The starting design is a nanobody aimed at a cytoplasmic protein from a Planctomycetota bacterium, possibly just one domain of it.

Target: MSGRGLSEACPVQPIGGSPIIEYPTDWSYTLLGWDEAEIRAAVGEIIPTTEHTLCFSHRSKRGTYCSLELVIEVVTEEERLDLYTRLGEHEAIRMVL

Starting nanobody: EVQLVESGGGLVQPGGSLRLSCAASGVTFRTSNMGWFRQAPGKGREFVATHQPFYYSSRTNYADSVKGRFTISRDNAGNSVYLQMNSLRAEDTAVYYCLFVDPYRASGGGPAKYWGQGTQVTVSS

This is the structural model for those sequences.
Amino acid sequence: MSGRGLSEACPVQPIGGSPIIEYPTDWSYTLLGWDEAEIRAAVGEIIPTTEHTLCFSHRSKRGTYCSLELVIEVVTEEERLDLYTRLGEHEAIRMVL
Amino acid sequence: EVQLVESGGGLVQPGGSLRLSCAASGVTFRTSNMGWFRQAPGKGREFVATHQPFYYSSRTNYADSVKGRFTISRDNAGNSVYLQMNSLRAEDTAVYYCLFVDPYRASGGGPAKYWGQGTQVTVSS
């Protein structure tokens, strides 16, 4: 609870799919990890200058992991896929959804 | 067109072993993140294990409660992910779901996520 007073619940995202992605577009990554502060530090390392939103989304009932939602504008498919990979490779992030 | 089929659940005594399988079709399997989650009666869905492929390597992660007992593995030729569960305990009783994340597909403004129907694991004396 303490230390997370600045995190707000993420907005509910509509469920839907598109076969064609038109760029630029906002893109969402769900980041699972053990420690919110470490996840936030990881995002700061990976995208230090790019505007984004990063909000607390969920903590498991057993408290063993938490998730944050990263929303960022991506300009190309290559950038989108590269970011997915870089987030997943960071030690603070256990899984990217 | 994307299908995930879990199998391998069942009833087992404490200390026993089970191997869960998740066969995937209609997907770009080799580059996708795969995982196992579980849900006990009256509880929320809980992370168990993941296998994330990278160009030259892969990374696995486990919940602390299953480390040393469970092993995730991937068979790219058979489009399958497995969960070897050893030294099972009553606390492991749950429906186990596989999760497949396809970064090449979009759903709801992010990577497409697919869940299997689940397979029941019951650990009981």

Residues are numbered sequentially along each chain, not by an antibody scheme. All structures and effects described here are computed, and none is measured.

The binder's CDR3 lies across target I21, W27, S28, L81, Y84 and L97. CDR1 and CDR2 meet the target's R94 to V96 strand, with CDR2 also reaching T85 to I93, while the framework touches target L32, W34, R62 and Y65. Substitutions are always in the binder, and each variant is made from the baseline, the best design so far.

## Variant 1

What does P103->G + Y104->W + A106->D do? P103 rests on target Y84 and hydrogen-bonds through its backbone to R80. Y104 touches target L81, and A106 sits against I21 and W27.

Result: The variant ranks worse and has no reliable pose. A looser loop or a charge beside hydrophobic residues could be responsible.

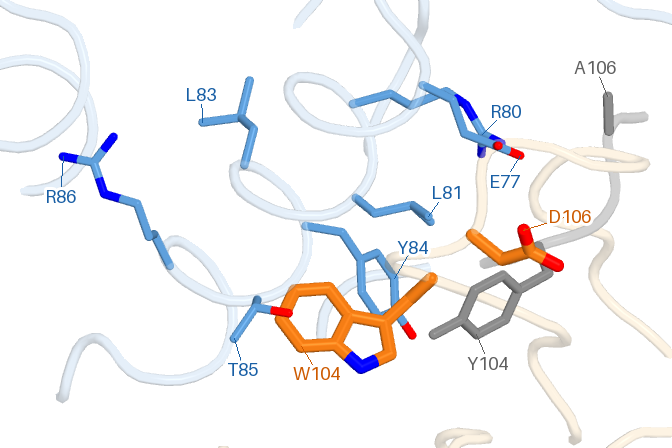
A106->D and Y104->W on the earlier pose near target R80, L81 and Y84, with old side chains gray, new ones orange and target residues blue. Only one of the repeated predictions is pictured each time, with dashes for its possible hydrogen bonds; the text follows the consensus of the predictions, so the two can differ.

## Variant 2

How does T50->M + Y104->V + S107->L fare? T50 bonds to the target's R94 backbone and touches M95. Y104 meets target L81, and S107 grazes G16 and G17.

Result: Predicted affinity falls. The binder cannot be placed with confidence, so the cause stays open.

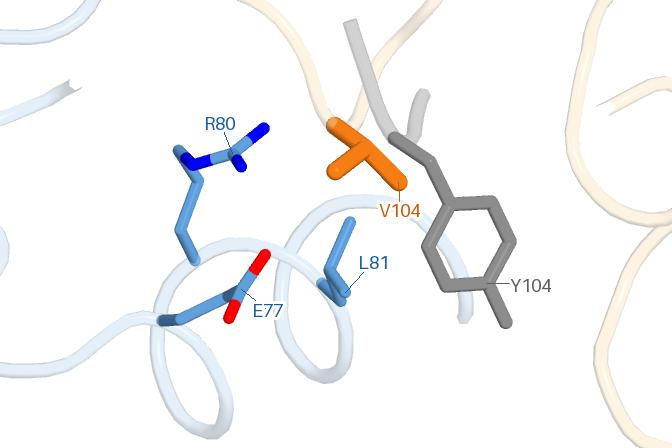
Y104->V beside target E77, R80 and L81.

## Variant 3

What happens with A106->F, where alanine lies against target I21 and W27?

Result: It is predicted to be harmful, and no dependable pose emerges. The space probably fits a methyl group but not a ring.

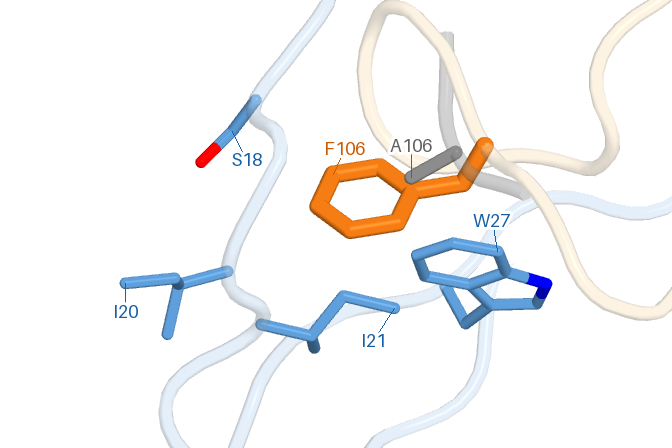
A106->F laid onto the earlier pose, near target I20, I21 and W27.

## Variant 4

What follows from M34->A + F54->G + Y55->R? M34 brushes target M95, F54 covers T85, G88 and E89, and Y55 has no stable contact.

Result: Predicted binding is improved, making this the baseline. G54 gives up its contacts, but R55 lies on target T85 and forms a salt bridge with E89, a plausible source of the gain. Binder N33 also trades target M95 for Y84, and binder N61 adds a hydrogen bond to R94.

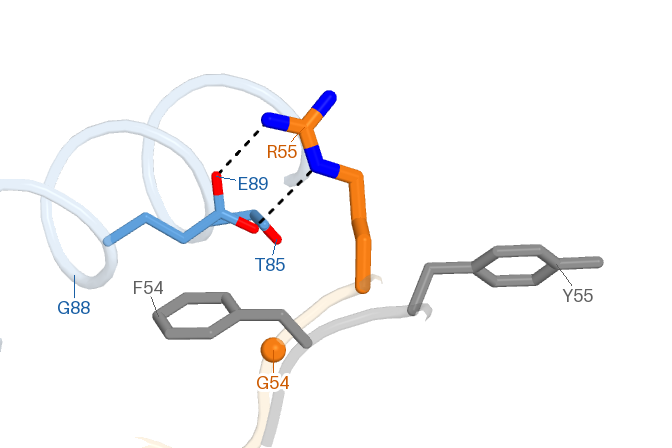
F54->G and Y55->R with target T85, G88 and E89.

## Variant 5

How does Q52->E + R55->Q + K113->R compare? Q52 bonds to the target backbone at R94 and V96 and touches M95. R55 pairs with target E89, and K113 rests on L97.

Result: It ranks far worse, without a trustworthy pose. Glutamate cannot donate hydrogen bonds to backbone carbonyls, and glutamine cannot form a salt bridge, so either may contribute.

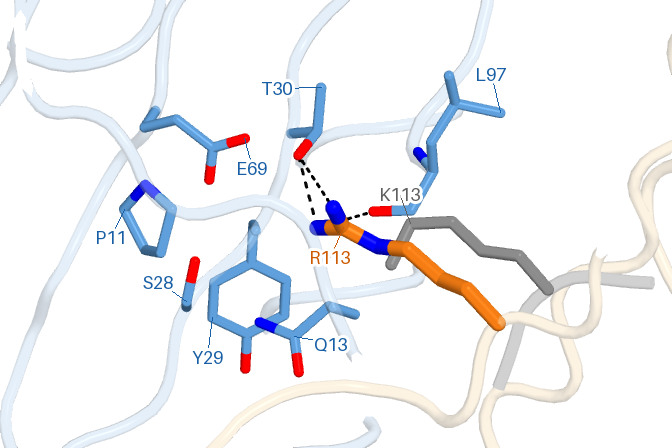
K113->R near target S28, T30, E69 and L97.

## Variant 6

What about V101->G + Y104->P + G108->E? V101 sits on target Y84 and L97, Y104 meets L81, and G108 skims V12.

Result: Predicted affinity falls sharply, and the pose is uncertain. Glycine removes hydrophobic surface, and proline may distort CDR3.

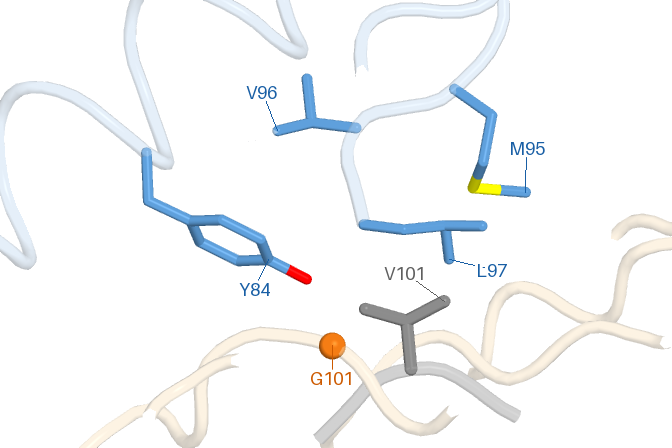
V101->G beside target Y84, M95, V96 and L97.

## Variant 7

What does Y104->R + G109->N do? Y104 lies against target L81, and G109 shares a backbone hydrogen bond with S28.

Result: The pair scores above the baseline and replaces it. Both contacts persist, arginine's long aliphatic stem presumably standing in for the ring. The contacts offer no clear reason for the gain.

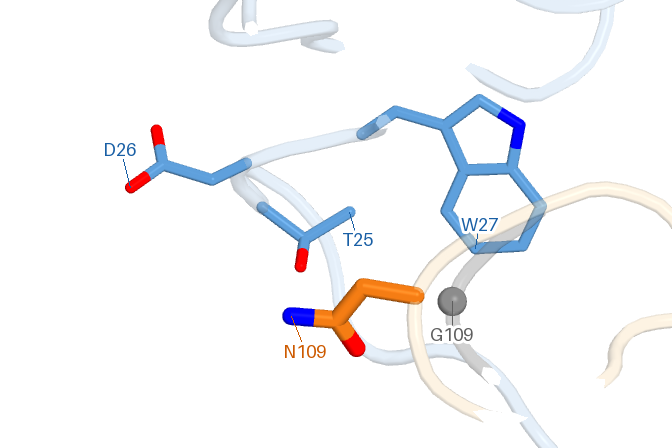
G109->N near target T25, D26 and W27.

## Variant 8

How does A34->R + T50->I + P111->A fare? A34 grazes target M95, T50 rests on it, and P111 nestles among W27, Y84 and L97.

Result: Predicted binding is reduced. I50 keeps target M95, but R34 has no lasting contact, A111 only skims W27 and L97, and binder F37 leaves L32. Thinner hydrophobic packing is a likely cause.

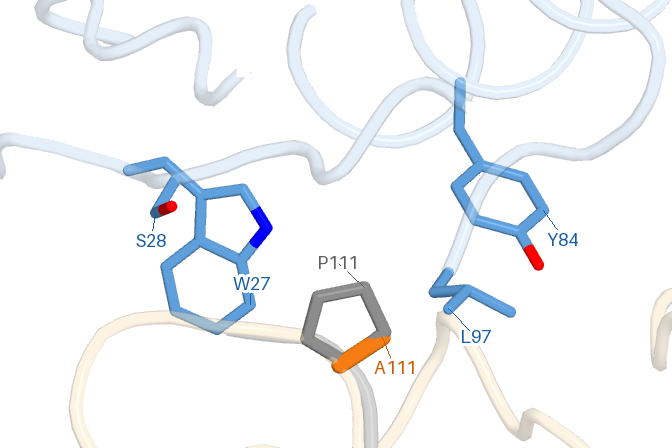
P111->A with target W27, Y84 and L97.

## Variant 9

What happens with N33->D? N33 touches and hydrogen-bonds to target Y84, and also bonds to the V96 backbone.

Result: This substitution is predicted to be helpful and is carried forward. D33 keeps Y84 but drops V96. The pose shifts, separating binder Q52 from target R94 and binder P111 from W27. A carboxylate may accept the tyrosine's hydrogen bond more strongly, though the shift complicates that reading.

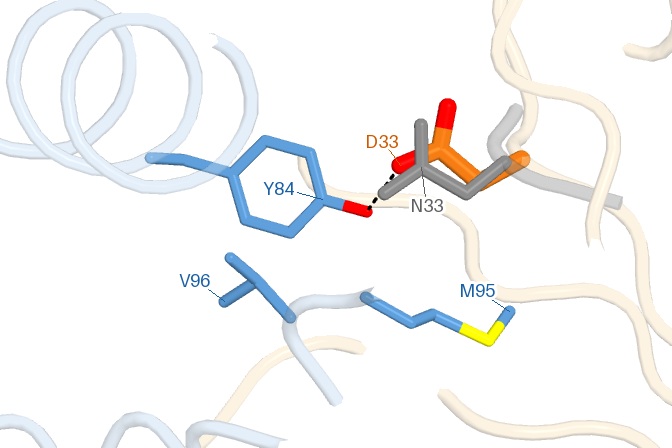
N33->D beside target Y84, M95 and V96.

## Variant 10

What follows from D33->K + R59->E + P111->L? D33 bonds to target Y84, R59 to the backbone of G88, H90 and I93, and P111 lies on Y84 and L97.

Result: The variant scores far below the baseline and lacks a credible pose. The charge reversals probably remove a hydrogen-bond acceptor at 33 and donors at 59, and leucine may fit poorly.

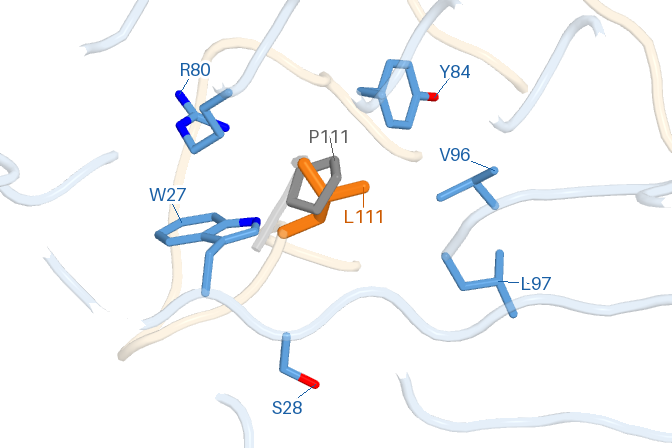
P111->L near target W27, Y84 and L97.

## Variant 11

How does T50->G + P53->L + G110->A compare? T50 bonds to the target's R94 backbone and touches M95. P53 has no regular partner, and G110 brushes target W27 and S28.

Result: Predicted affinity rises, giving a new baseline. G50 and L53 make no stable contacts, and A110 still touches only lightly. However, binder R55 regains its lapsed contacts with target T85 and E89, including the salt bridge, so the benefit may be indirect.

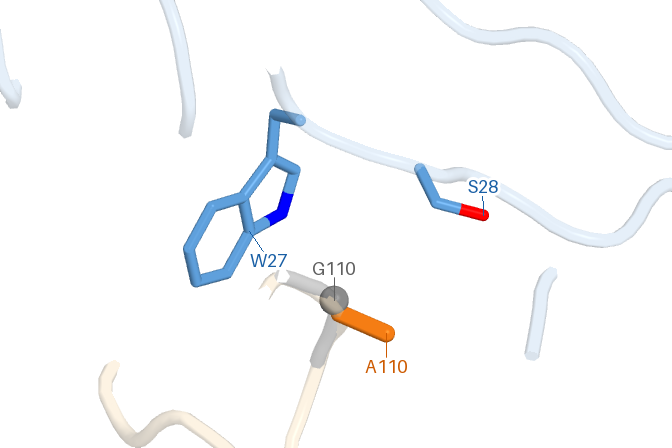
G110->A beside target W27 and S28.

## Variant 12

What about R55->S + N109->G + A110->G? R55 engages target T85 and E89. N109 by now bonds to the D26 and S28 backbone and rests on W27, while A110 grazes W27 and S28.

Result: It ranks worse. S55 hydrogen-bonds to target E89 without a salt bridge, and G109 keeps only the S28 bond. Both sites probably miss their longer side chains.

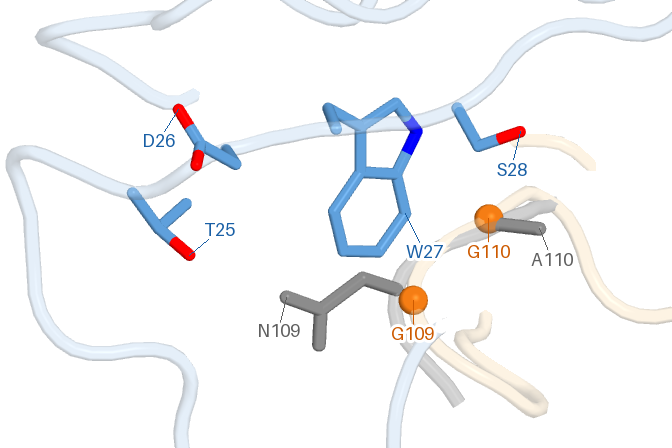
N109->G and A110->G with target D26, W27 and S28.

## Variant 13

What does D33->N + A34->V + G50->T do? D33 holds target Y84, A34 skims M95, and G50 has no consistent contact.

Result: The combination is predicted to be harmful. N33 keeps Y84 and T50 recovers target R94 and M95, but binder R55 loses T85 and its E89 salt bridge. That pairing may be worth more than threonine's contacts.

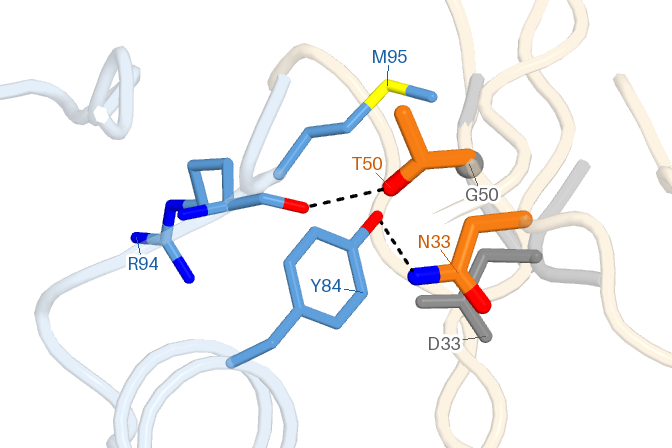
D33->N and G50->T near target Y84, R94 and M95.

## Variant 14

What happens with A110->P, where alanine lightly touches target W27 and S28?

Result: Predicted binding is greatly reduced. Binder N109 swaps its backbone pairing with target S28 for another hydrogen bond, P111 leaves Y84 and L97, and R55 nears the like-charged R86. Proline's constrained backbone seems to displace its neighbours.

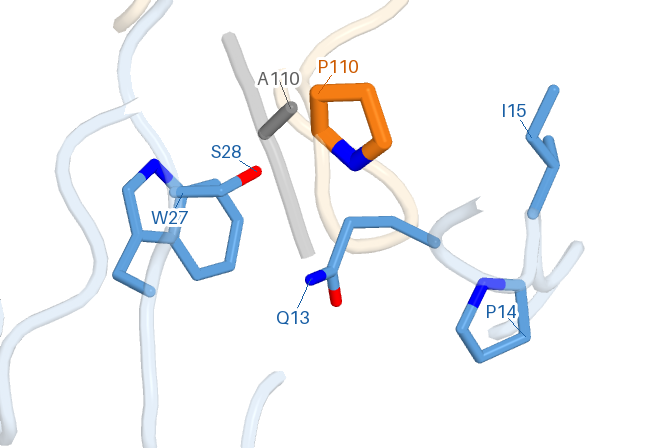
A110->P beside target I15, W27 and S28.

## Variant 15

How does R104->V fare, given that arginine rests on target L81?

Result: It is predicted to be harmless, with no clear gain, so R104 stays. V104 also touches L81 and adds a backbone bond to target R80. The positive charge appears dispensable.

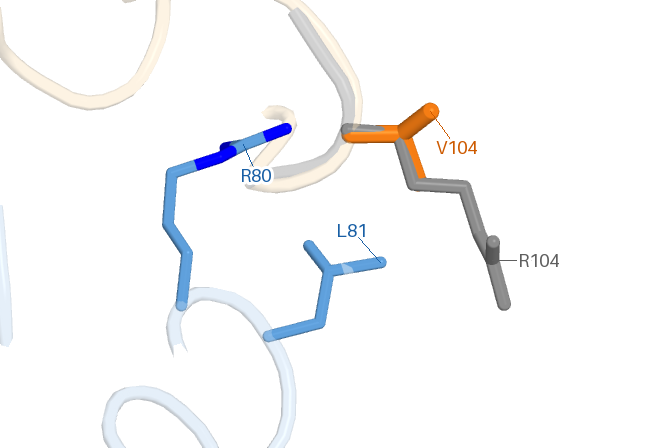
R104->V with target R80 and L81.

## Variant 16

What follows from D33->H + G35->R + N109->S? D33 bonds to target Y84, G35 brushes M95, and N109 engages D26, W27 and S28.

Result: It ranks far worse. R35 gains contacts with target M95 and V96, but H33 loses the Y84 hydrogen bond, S109 keeps only S28, and binder F37 leaves L32. These losses probably outweigh the additions.

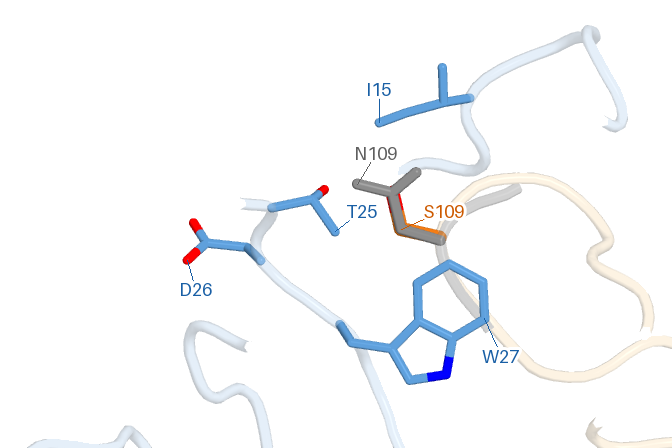
N109->S near target T25, D26 and W27.

## Variant 17

How does R104->Y + A110->G + K113->P compare? R104 meets target L81, A110 skims W27 and S28, and K113 lies on L97.

Result: Predicted affinity falls steeply. Y104 and G110 keep similar contacts, whereas P113 loses target L97. Proline is the main suspect, although the other two substitutions undo parts of earlier gains.

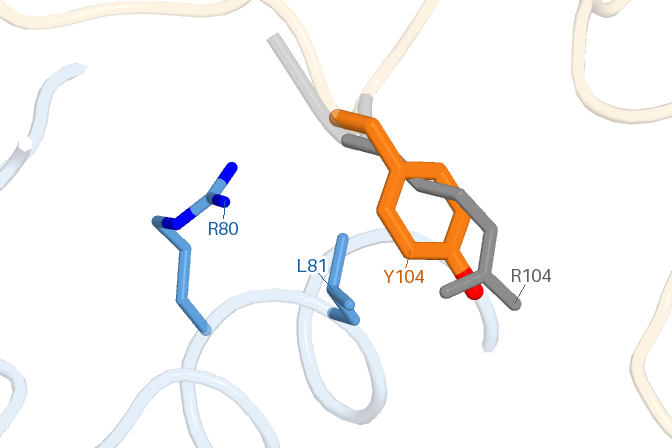
R104->Y beside target R80 and L81.

## Variant 18

What about D33->S + A34->M + A110->Q? D33 touches and bonds to target Y84, A34 grazes M95, and A110 brushes W27 and S28.

Result: Predicted binding is essentially unchanged, and the baseline stays. S33 keeps the hydrogen bond but not the packing, while M34 and Q110 touch only lightly. New contacts of binder Q52 with target V96, and of L53 with Y84, may compensate.

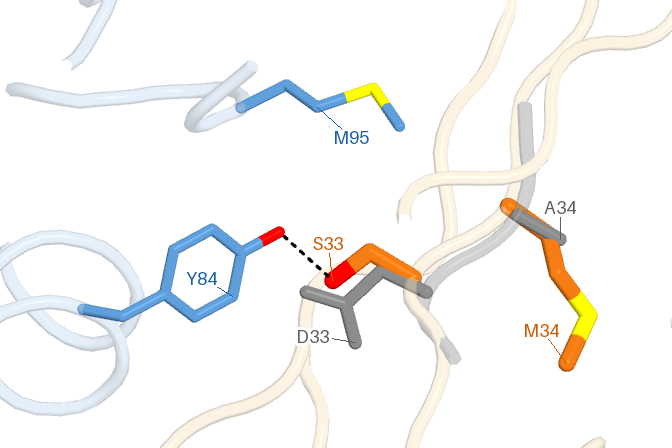
D33->S and A34->M with target Y84 and M95.

## The best design and what the target wants

Variant 11 is the best design and ranks far better than the start, with a confidently predicted interface. It carries N33->D + M34->A + T50->G + P53->L + F54->G + Y55->R + Y104->R + G109->N + G110->A.

Final nanobody: EVQLVESGGGLVQPGGSLRLSCAASGVTFRTSDAGWFRQAPGKGREFVAGHQLGRYSSRTNYADSVKGRFTISRDNAGNSVYLQMNSLRAEDTAVYYCLFVDPRRASGNAPAKYWGQGTQVTVSS

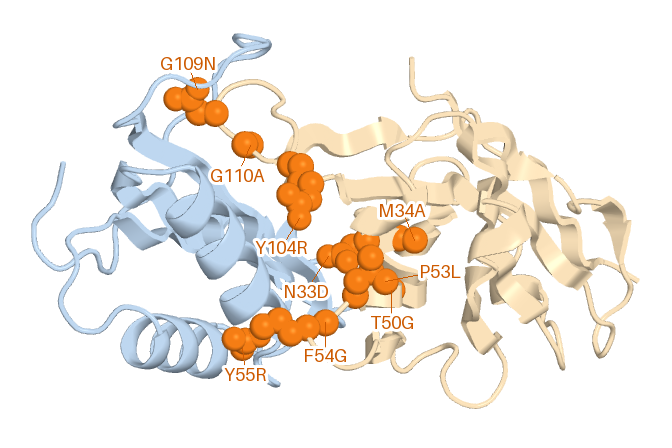
The whole final complex, with the target pale blue, the binder pale orange and side chains that differ from the start as orange spheres.

The predictions favor compact hydrophobic residues against target I21, W27, Y84 and L97, supplied by binder V101, P103, A106 and P111, with the stem of K113 also on L97. Position 104 can cover target L81 with either arginine or valine.

Around that core, they favor aspartate at binder 33 for target Y84, arginine at 55 for E89, and arginine at 59 for the G88 to I93 backbone. Binder N109 suits the D26 to S28 strand, and glycine at 50 may help R55 reach E89. Of these, only D33 is supported by a single substitution.

The clearest things to avoid are a bulky ring at 106 and proline at 110. Combined substitutions also argue, less directly, against reversing the charges at 33 and 59, trimming 101 or 111, and placing proline at 113.